Researcher: The nanobody covers a largely helical surface of an Fe-S metabolism associated domain-containing protein from Tropheryma whipplei, where hydrophobic side chains lie among charged ones.

The target is: MTSALEKIRDDFIAIPEGERLNLLLYFSDSLPPLPDHASSLVNREVPECQSPLSFLLEVKENRVYIWAYAPKEAPTTRGFASIVVQGIYGETVENALGVPSDFPLTLGLTRLVSPLRLRGMSAFIARVKAML

The starting nanobody, numbered sequentially along its chain, is: QVQLVESGGGLVQPRGSLRLSCAASGFKFLLTSMSWYRQAPGKEREMVSTISRILGTTNYSDSVKGRFTISRDNAKNTVYLHMNSLKPEDTAVYYCNAETYRESPWGQGTQVTVSS

This is the structural model for those sequences.
């Protein structure tokens, strides 16, 4: 588990359930841009997601650097992508591998986001971990 | 990249007032907790006030409660410290701190001097 993901989870749980989708949309707006060297990295798709999601990943000096793309027209997917990217970026390989693949289920969104979308995000995390 | 720039410090008489500002750039301000710290000569840096990300919950050190007010303007990416009833013991360099999910950068500081 990473410190950033723990803080994100705690923020979701601290607010009323009815506001959690709005917080997810703020994360959607905060998705970091792709890096200047994106063309030198292998683009990887996450087909388990119902909306387009792709990511770039590199490991340097035992630390994970990750970027994602999801279209603005898919703000839920984009919001989850933003959470995963910001939660793992710059973390050690060990800490990133310690992230449970079912982390999306811990955000208290099970009444707000379909089980299929949550499983797609779990698959995204699993694919990230498989590259480490 | 995250940058914090403090302003509004200066020389003020006891029982006077000042407003400090901290302009933030390079991150999503709503997702950032903001704090003011201060450091007097020969002393360790101490927390003055905090305002949480998302909910905007405020906290104050006992030494400033009732005299200082922290606020944030998310549209301007700016946090304020309104200081009233200033005392000589409030003399310090005041630092802005942002806590993001990844890092906790500091500003350069602004000097506040309360002369007798």
């Amino acid at each position: 588990m990473t410190s950033a993901l723990e803080k994100i989870r705690d923020d979701f749980i601290a607010i009323p359930e009815g506001e959690r989708l709005n917080l997810l949309l703020y994360f959607s707006d905060s998705l970091p841009p792709l890096p200047d060297h994106a063309s030198s990295l292998v683009n990887r798709e996450v087909p388990e997601c119902q909306s387009p999601l792709s990511f770039l990943l590199e490991v340097k000096e035992n630390r994970v650097y990750i970027w994602a793309y999801a279209p603005k027209e898919a703000p839920t997917t984009r919001g989850f992508a933003s959470i995963v990217v910001q939660g793992i970026y710059g973390e050690t390989v060990e800490n990133a591998l310690g992230v449970p693949s079912d982390f999306p289920l811990t955000l208290g969104l099970t009444r707000l986001v379909s089980p299929l979308r949550l499983r797609g995000m779990s698959a995204f995390i699993a694919r990230v971990k498989a590259m480490l | 990249q995250v940058q914090l720039v403090e302003s509004g410090g200066g020389l003020v008489q006891p029982r006077g007032s000042l407003r400090l500002s901290c302009a933030a750039s390079g991150f999503k301000f709503l997702l950032t907790s903001m704090s003011w710290y201060r450091q007097a000569p020969g002393k360790e840096r101490e927390m003055v006030s905090t305002i949480s990300r998302i909910l905007g919950t405020t906290n104050y050190s006992d030494s400033v409660k009732g005299r200082f007010t922290i606020s944030r303007d998310n549209a301007k990416n700016t946090v304020y410290l309104h200081m009233n009833s200033l005392k000589p013991e409030d003399t310090a360099v005041y630092y802005c701190n942002a806590e993001t999910y990844r890092e906790s950068p500091w500003g350069q500081g602004t000097q506040v001097t309360v002369s007798s």

How do they meet?

Modeller: CDR1 lies over the target's Tyr26, Phe27, Asp29 and Ser30, and CDR2 over Asp11, Ile15 and Leu23. CDR3 reaches Lys7, Ile8, Asp11, Phe27, Gln86, Tyr89 and Glu91. All structures and effects here come from computation, not experiment. Each variant is compared with the reference, the best design so far.

Researcher: What does p.Arg102Leu do in CDR3?

Modeller: It is expected to hurt badly. Arginine rests against the target's Gln86 and Tyr89, hydrogen-bonds to the Tyr89 backbone and forms a salt bridge with Glu91. Leucine keeps only Gln86, and a new contact between binder Leu55 and target Ala14 apparently cannot compensate.

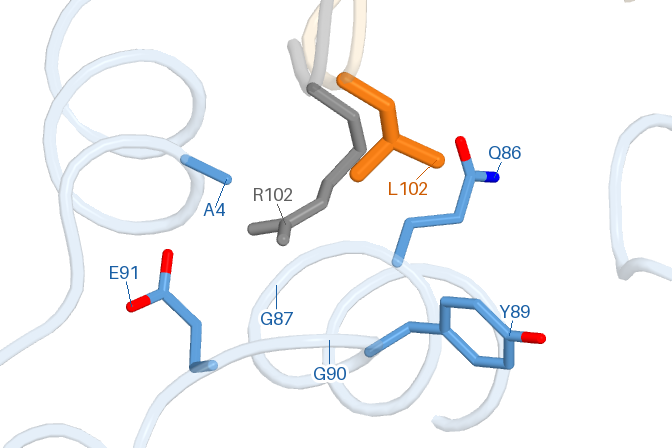
The p.Arg102Leu swap near target Gln86, Tyr89 and Glu91, with the old side chain gray, the new one orange and target residues blue. Each close-up shows one of several predicted models, with close polar atoms joined by dashes; a bond that most other predictions lack is treated as absent in the text.

Researcher: And p.Lys28Tyr, in CDR1?

Modeller: That variant is much less likely to bind, by the model. Lysine lies against the target's Asp29 and Ser30. With tyrosine, no reliable binding arrangement emerges, so poor room for the ring is only a guess.

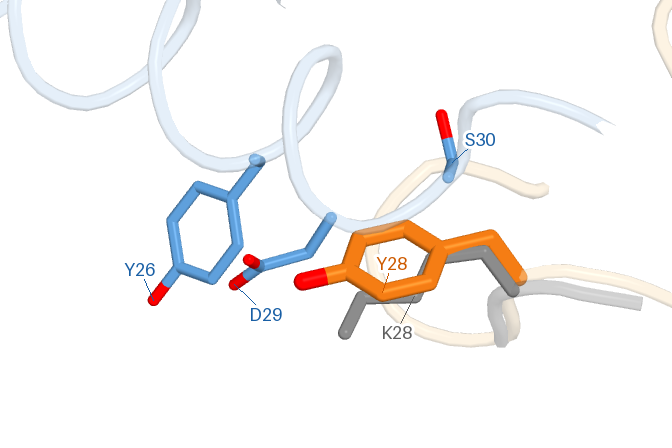
The p.Lys28Tyr variant laid onto the earlier pose, near target Tyr26, Asp29 and Ser30.

Researcher: What about p.Leu31Ile, in the same loop?

Modeller: The predicted effect is negative. Both isomers touch the target's Phe27, so the contacts don't explain it. Isoleucine branches closer to the backbone and may fit the ring less comfortably.

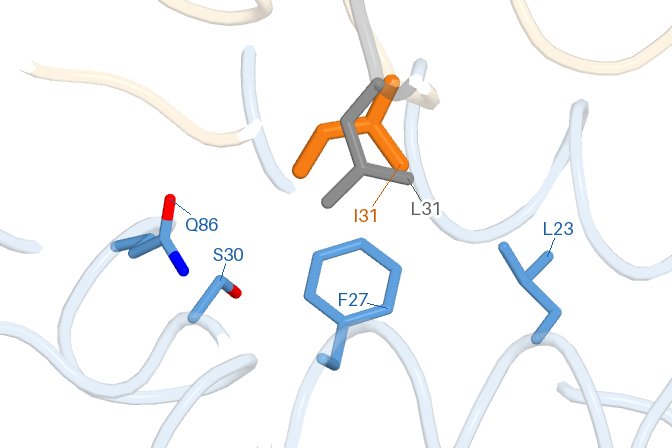
The p.Leu31Ile swap near target Leu23, Phe27 and Ser30.

Researcher: How does p.Tyr101Asp fare in CDR3?

Modeller: It is predicted to diminish binding sharply. Tyrosine nestles among the target's Lys7, Ile8, Asp11 and Phe27 and hydrogen-bonds to Asp11. The aspartate variant cannot be placed with confidence, plausibly because it removes the ring and brings negative charge near Asp11.

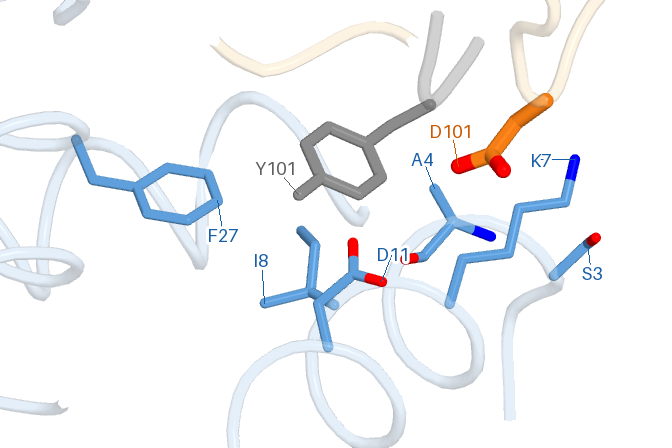
The p.Tyr101Asp variant laid onto the earlier pose, near target Lys7, Ile8, Asp11 and Phe27.

Researcher: What happens with p.Leu31Phe?

Modeller: It is expected to hurt a great deal. Leucine's contact with the target's Phe27 gives way to an uncertain placement of the whole binder. Phenylalanine is also hydrophobic, so size or shape is the likelier problem.

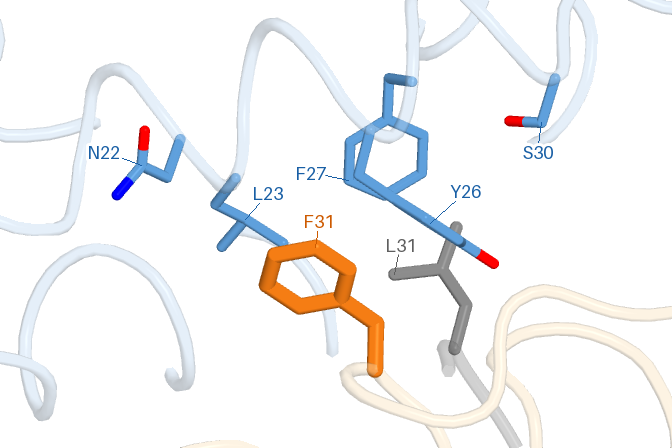
The p.Leu31Phe swap near target Leu23, Tyr26 and Phe27.

Researcher: And p.Ile54Leu, in CDR2?

Modeller: The predicted effect is about neutral. Leucine keeps isoleucine's contacts with the target's Asp11 and Leu23 and adds Ile15, while binder Arg102 loses its hydrogen bond and salt bridge. Gain and loss may cancel, and the reference keeps isoleucine.

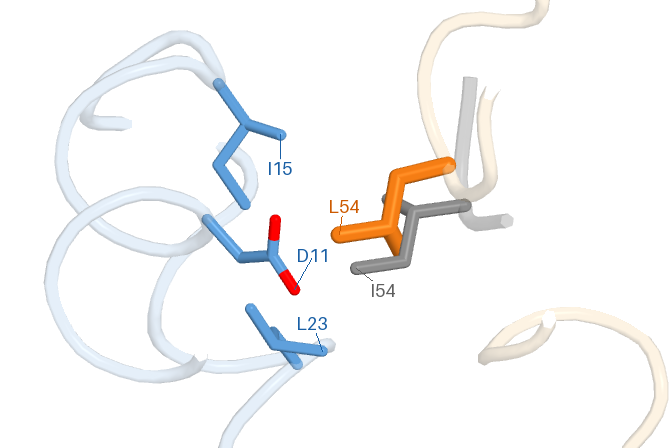
The p.Ile54Leu swap near target Asp11, Ile15 and Leu23.

Researcher: What does p.Leu30Phe do in CDR1?

Modeller: It is predicted to boost binding, and this variant becomes the reference. Both residues lean on the target's Tyr26, but an aromatic ring may offer it a broader surface. The gain comes despite binder Arg102 losing its salt bridge with target Glu91.

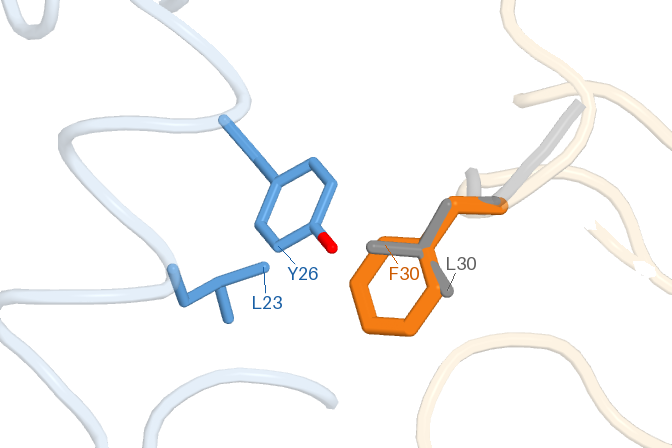
The p.Leu30Phe swap near target Leu23 and Tyr26.

Researcher: How about p.Tyr101Arg?

Modeller: The model finds it far less likely to bind. Arginine could in principle pair with the target's Asp11, yet no dependable pose appears. Charge seems a poor substitute for a ring lying against target Ile8 and Phe27.

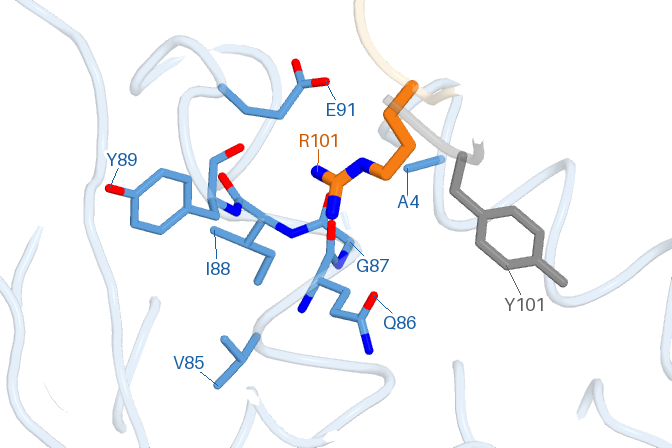
The p.Tyr101Arg variant laid onto the earlier pose, near target Ala4, Gln86, Tyr89 and Glu91.

Researcher: What does p.Leu31Ile do now that the binder has Phe30?

Modeller: Here the predicted effect is strongly negative. Isoleucine meets the target's Tyr26 instead of Phe27. Losing that contact may explain why the penalty exceeds the earlier one.

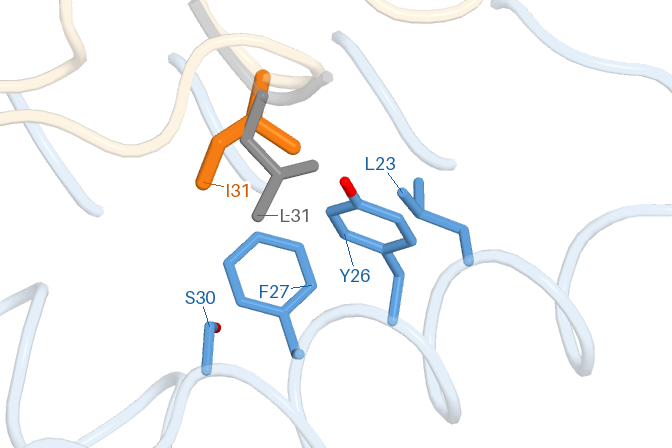
The p.Leu31Ile swap near target Tyr26 and Phe27.

Researcher: And p.Leu31Pro?

Modeller: It is expected to hurt severely. Proline, short and restrictive to the backbone, makes no lasting target contact, and the nanobody shifts. Binder Phe30 picks up the target's Phe27, Ser30 and Gln86, but binder Lys28 leaves Ser30 and Arg53 loses its salt bridge with Asp11. Leucine may help hold the whole interface in register.

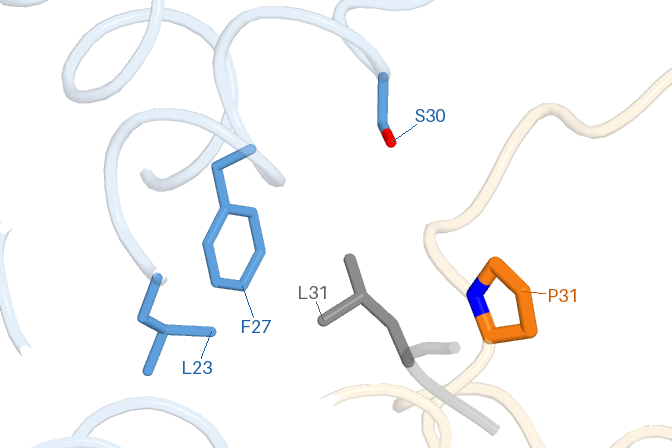
The p.Leu31Pro swap near target Leu23, Phe27 and Ser30.

Researcher: What about p.Leu55Tyr, in CDR2?

Modeller: It is predicted to diminish binding greatly. Tyrosine retains leucine's contact with the target's Ile15 and adds Pro16, so the contacts alone don't account for this. Touching more of the target need not mean fitting it better.

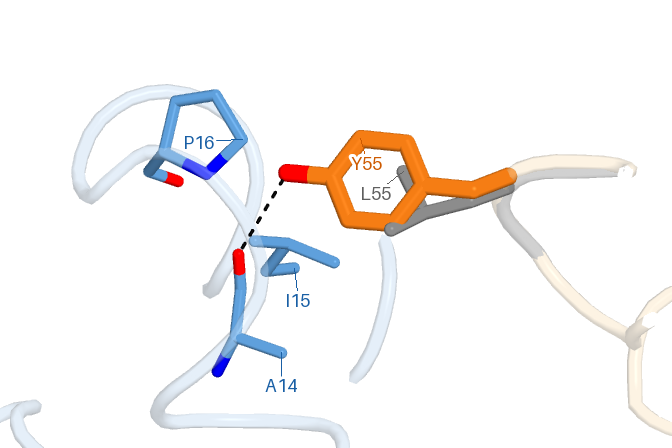
The p.Leu55Tyr swap near target Ala14, Ile15 and Pro16.

Researcher: How does p.Arg102Ile fare?

Modeller: It is more likely to bind, by the model, and is carried forward. In this reference, arginine has lost its polar bonds and touches only the target's Tyr89, whereas isoleucine meets both Gln86 and Tyr89. The earlier leucine replaced a better-connected arginine and missed Tyr89, so both context and shape may matter.

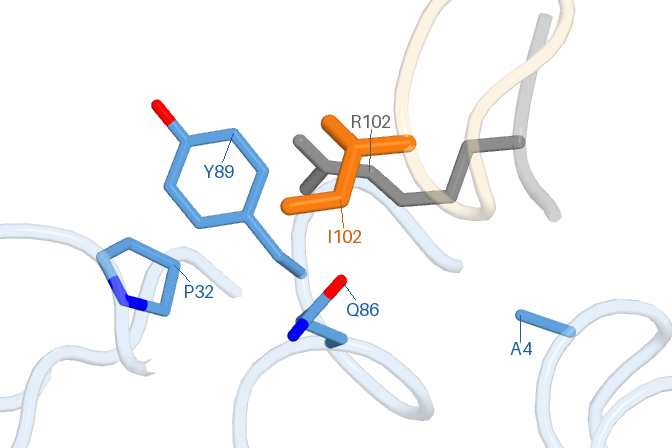
The p.Arg102Ile swap near target Gln86 and Tyr89.

Researcher: And p.Leu55Glu?

Modeller: That is expected to hurt. Glutamate gives up the target's Ile15 and only grazes Ala14, probably because a carboxylate prefers water to a hydrophobic neighbour.

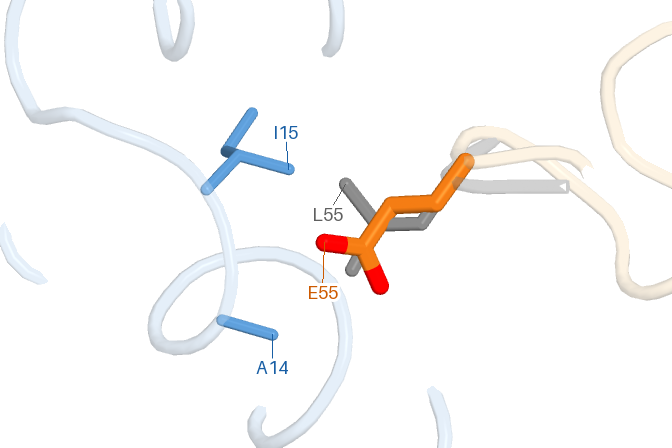
The p.Leu55Glu swap near target Ala14 and Ile15.

Researcher: What about the opposite charge, p.Leu55Arg?

Modeller: The predicted effect is heavily negative, although arginine keeps the target's Ile15 and hydrogen-bonds to the Ala14 backbone. The contacts offer no clear cause. Taken with tyrosine and glutamate, this suggests a preference for a modest, nonpolar side chain.

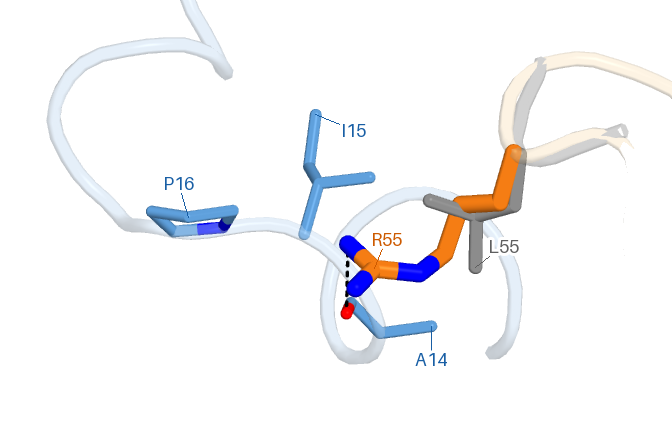
The p.Leu55Arg swap near target Ala14, Ile15 and Pro16.

Researcher: What does p.Lys28Thr do?

Modeller: It is expected to help, and it joins the reference. Threonine keeps the target's Ser30 and lets go of Asp29, so added contact is not the reason. A short polar residue may settle here more easily than flexible lysine or bulky tyrosine.

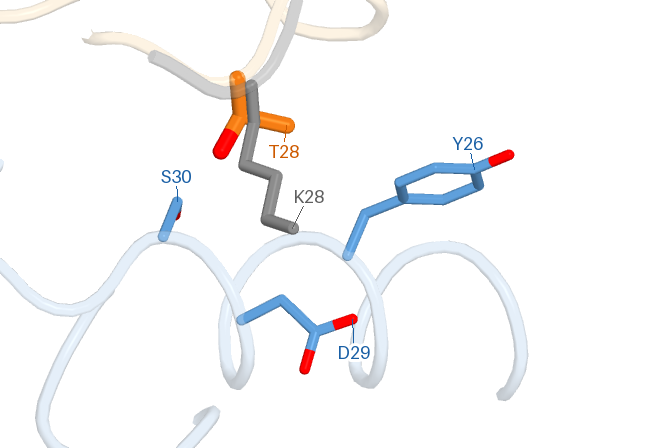
The p.Lys28Thr swap near target Tyr26, Asp29 and Ser30.

Researcher: And p.Arg53Met, in CDR2?

Modeller: By the model, it is much less likely to bind. Uncharged methionine cannot keep arginine's salt bridge with the target's Asp11 and finds no stable partner. CDR1 changes its contacts too: binder Thr28 and Leu31 lose theirs, while Phe29 reaches target Pro32 and Phe30 reaches Leu23 and Phe27. The salt bridge appears to anchor more than its own loop.

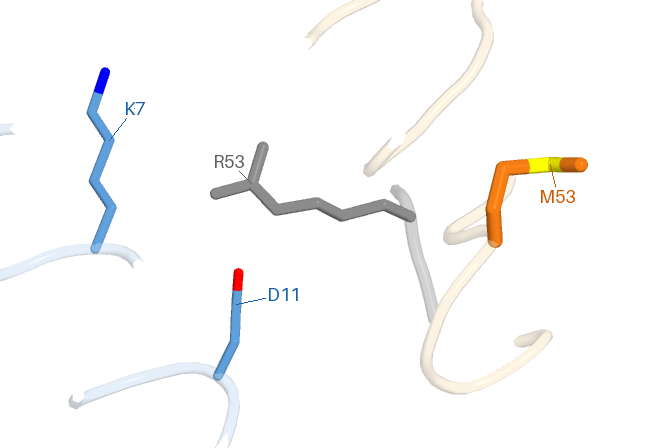
The p.Arg53Met swap near target Lys7 and Asp11.

Researcher: How about p.Tyr101Asn?

Modeller: It is predicted to diminish binding substantially. Asparagine loses all of tyrosine's partners and merely brushes the target's Glu91 as the nanobody moves. Binder Thr28 trades target Ser30 for Gln86 and Phe30 gains Phe27, while Leu31 leaves Tyr26 and Arg53 slips off Asp11. Hydrogen-bonding ability without the ring's reach seems insufficient.

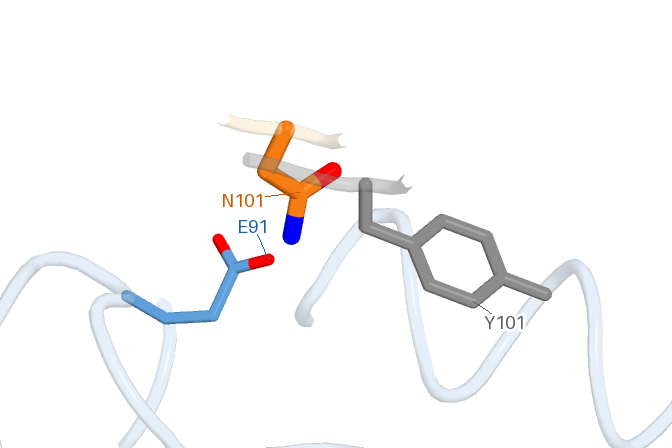
The p.Tyr101Asn swap near target Glu91, with the old binder laid onto the new pose.

Researcher: And p.Leu31Met?

Modeller: The predicted effect is very negative. Methionine touches the target's Tyr26 and Phe27, as leucine does in this reference, so the contacts leave it unexplained. As with the other replacements here, leucine's particular shape seems to matter.

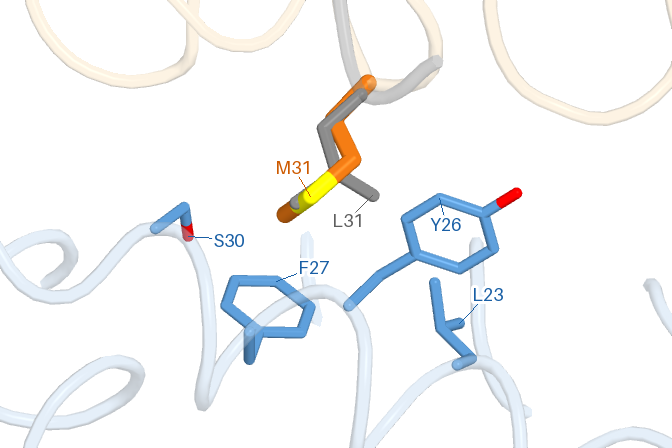
The p.Leu31Met swap near target Tyr26 and Phe27.

Researcher: Which design comes out best overall?

Modeller: The one carrying p.Lys28Thr/p.Leu30Phe/p.Arg102Ile. It is far more likely to bind than the starting nanobody, by the model, and its interface is predicted with confidence.

Its sequence is: QVQLVESGGGLVQPRGSLRLSCAASGFTFFLTSMSWYRQAPGKEREMVSTISRILGTTNYSDSVKGRFTISRDNAKNTVYLHMNSLKPEDTAVYYCNAETYIESPWGQGTQVTVSS

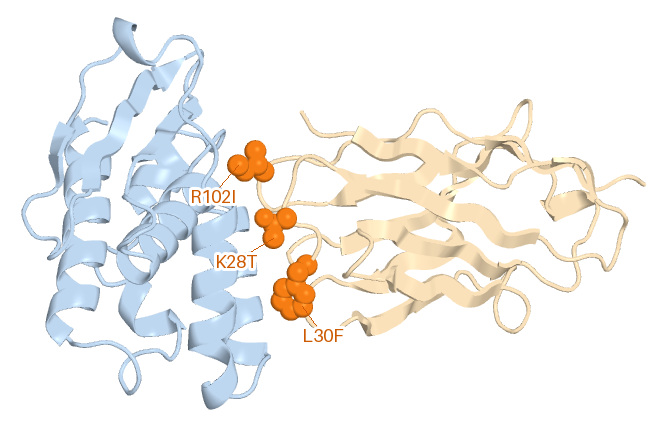
The final complex, with the target pale blue, the binder pale orange and the side chains from p.Lys28Thr/p.Leu30Phe/p.Arg102Ile as orange spheres.

Researcher: So what does this target want from a binder?

Modeller: The predictions favor a firm hold around the target's Asp11: a salt bridge from binder Arg53 and a hydrogen bond from Tyr101, whose ring also covers target Lys7, Ile8 and Phe27. Binder Glu99 pairs with target Lys7, though no variant tests it.

Around that centre, they favor well-fitted hydrophobic side chains on the binder: phenylalanine at 30 against the target's Tyr26, leucine at 31 against Tyr26 and Phe27, isoleucine or leucine at 54 against Leu23, and leucine at 55 against Ile15. Binder position 28 does best with small, polar threonine beside target Ser30. At 102, isoleucine suits the target's Gln86 and Tyr89, at least once arginine's polar bonds are gone.

The predictions argue against removing the binder's charge at 53 or ring at 101, putting tyrosine at 28, adding bulk or charge at 55, and replacing Leu31, even with a close chemical relative.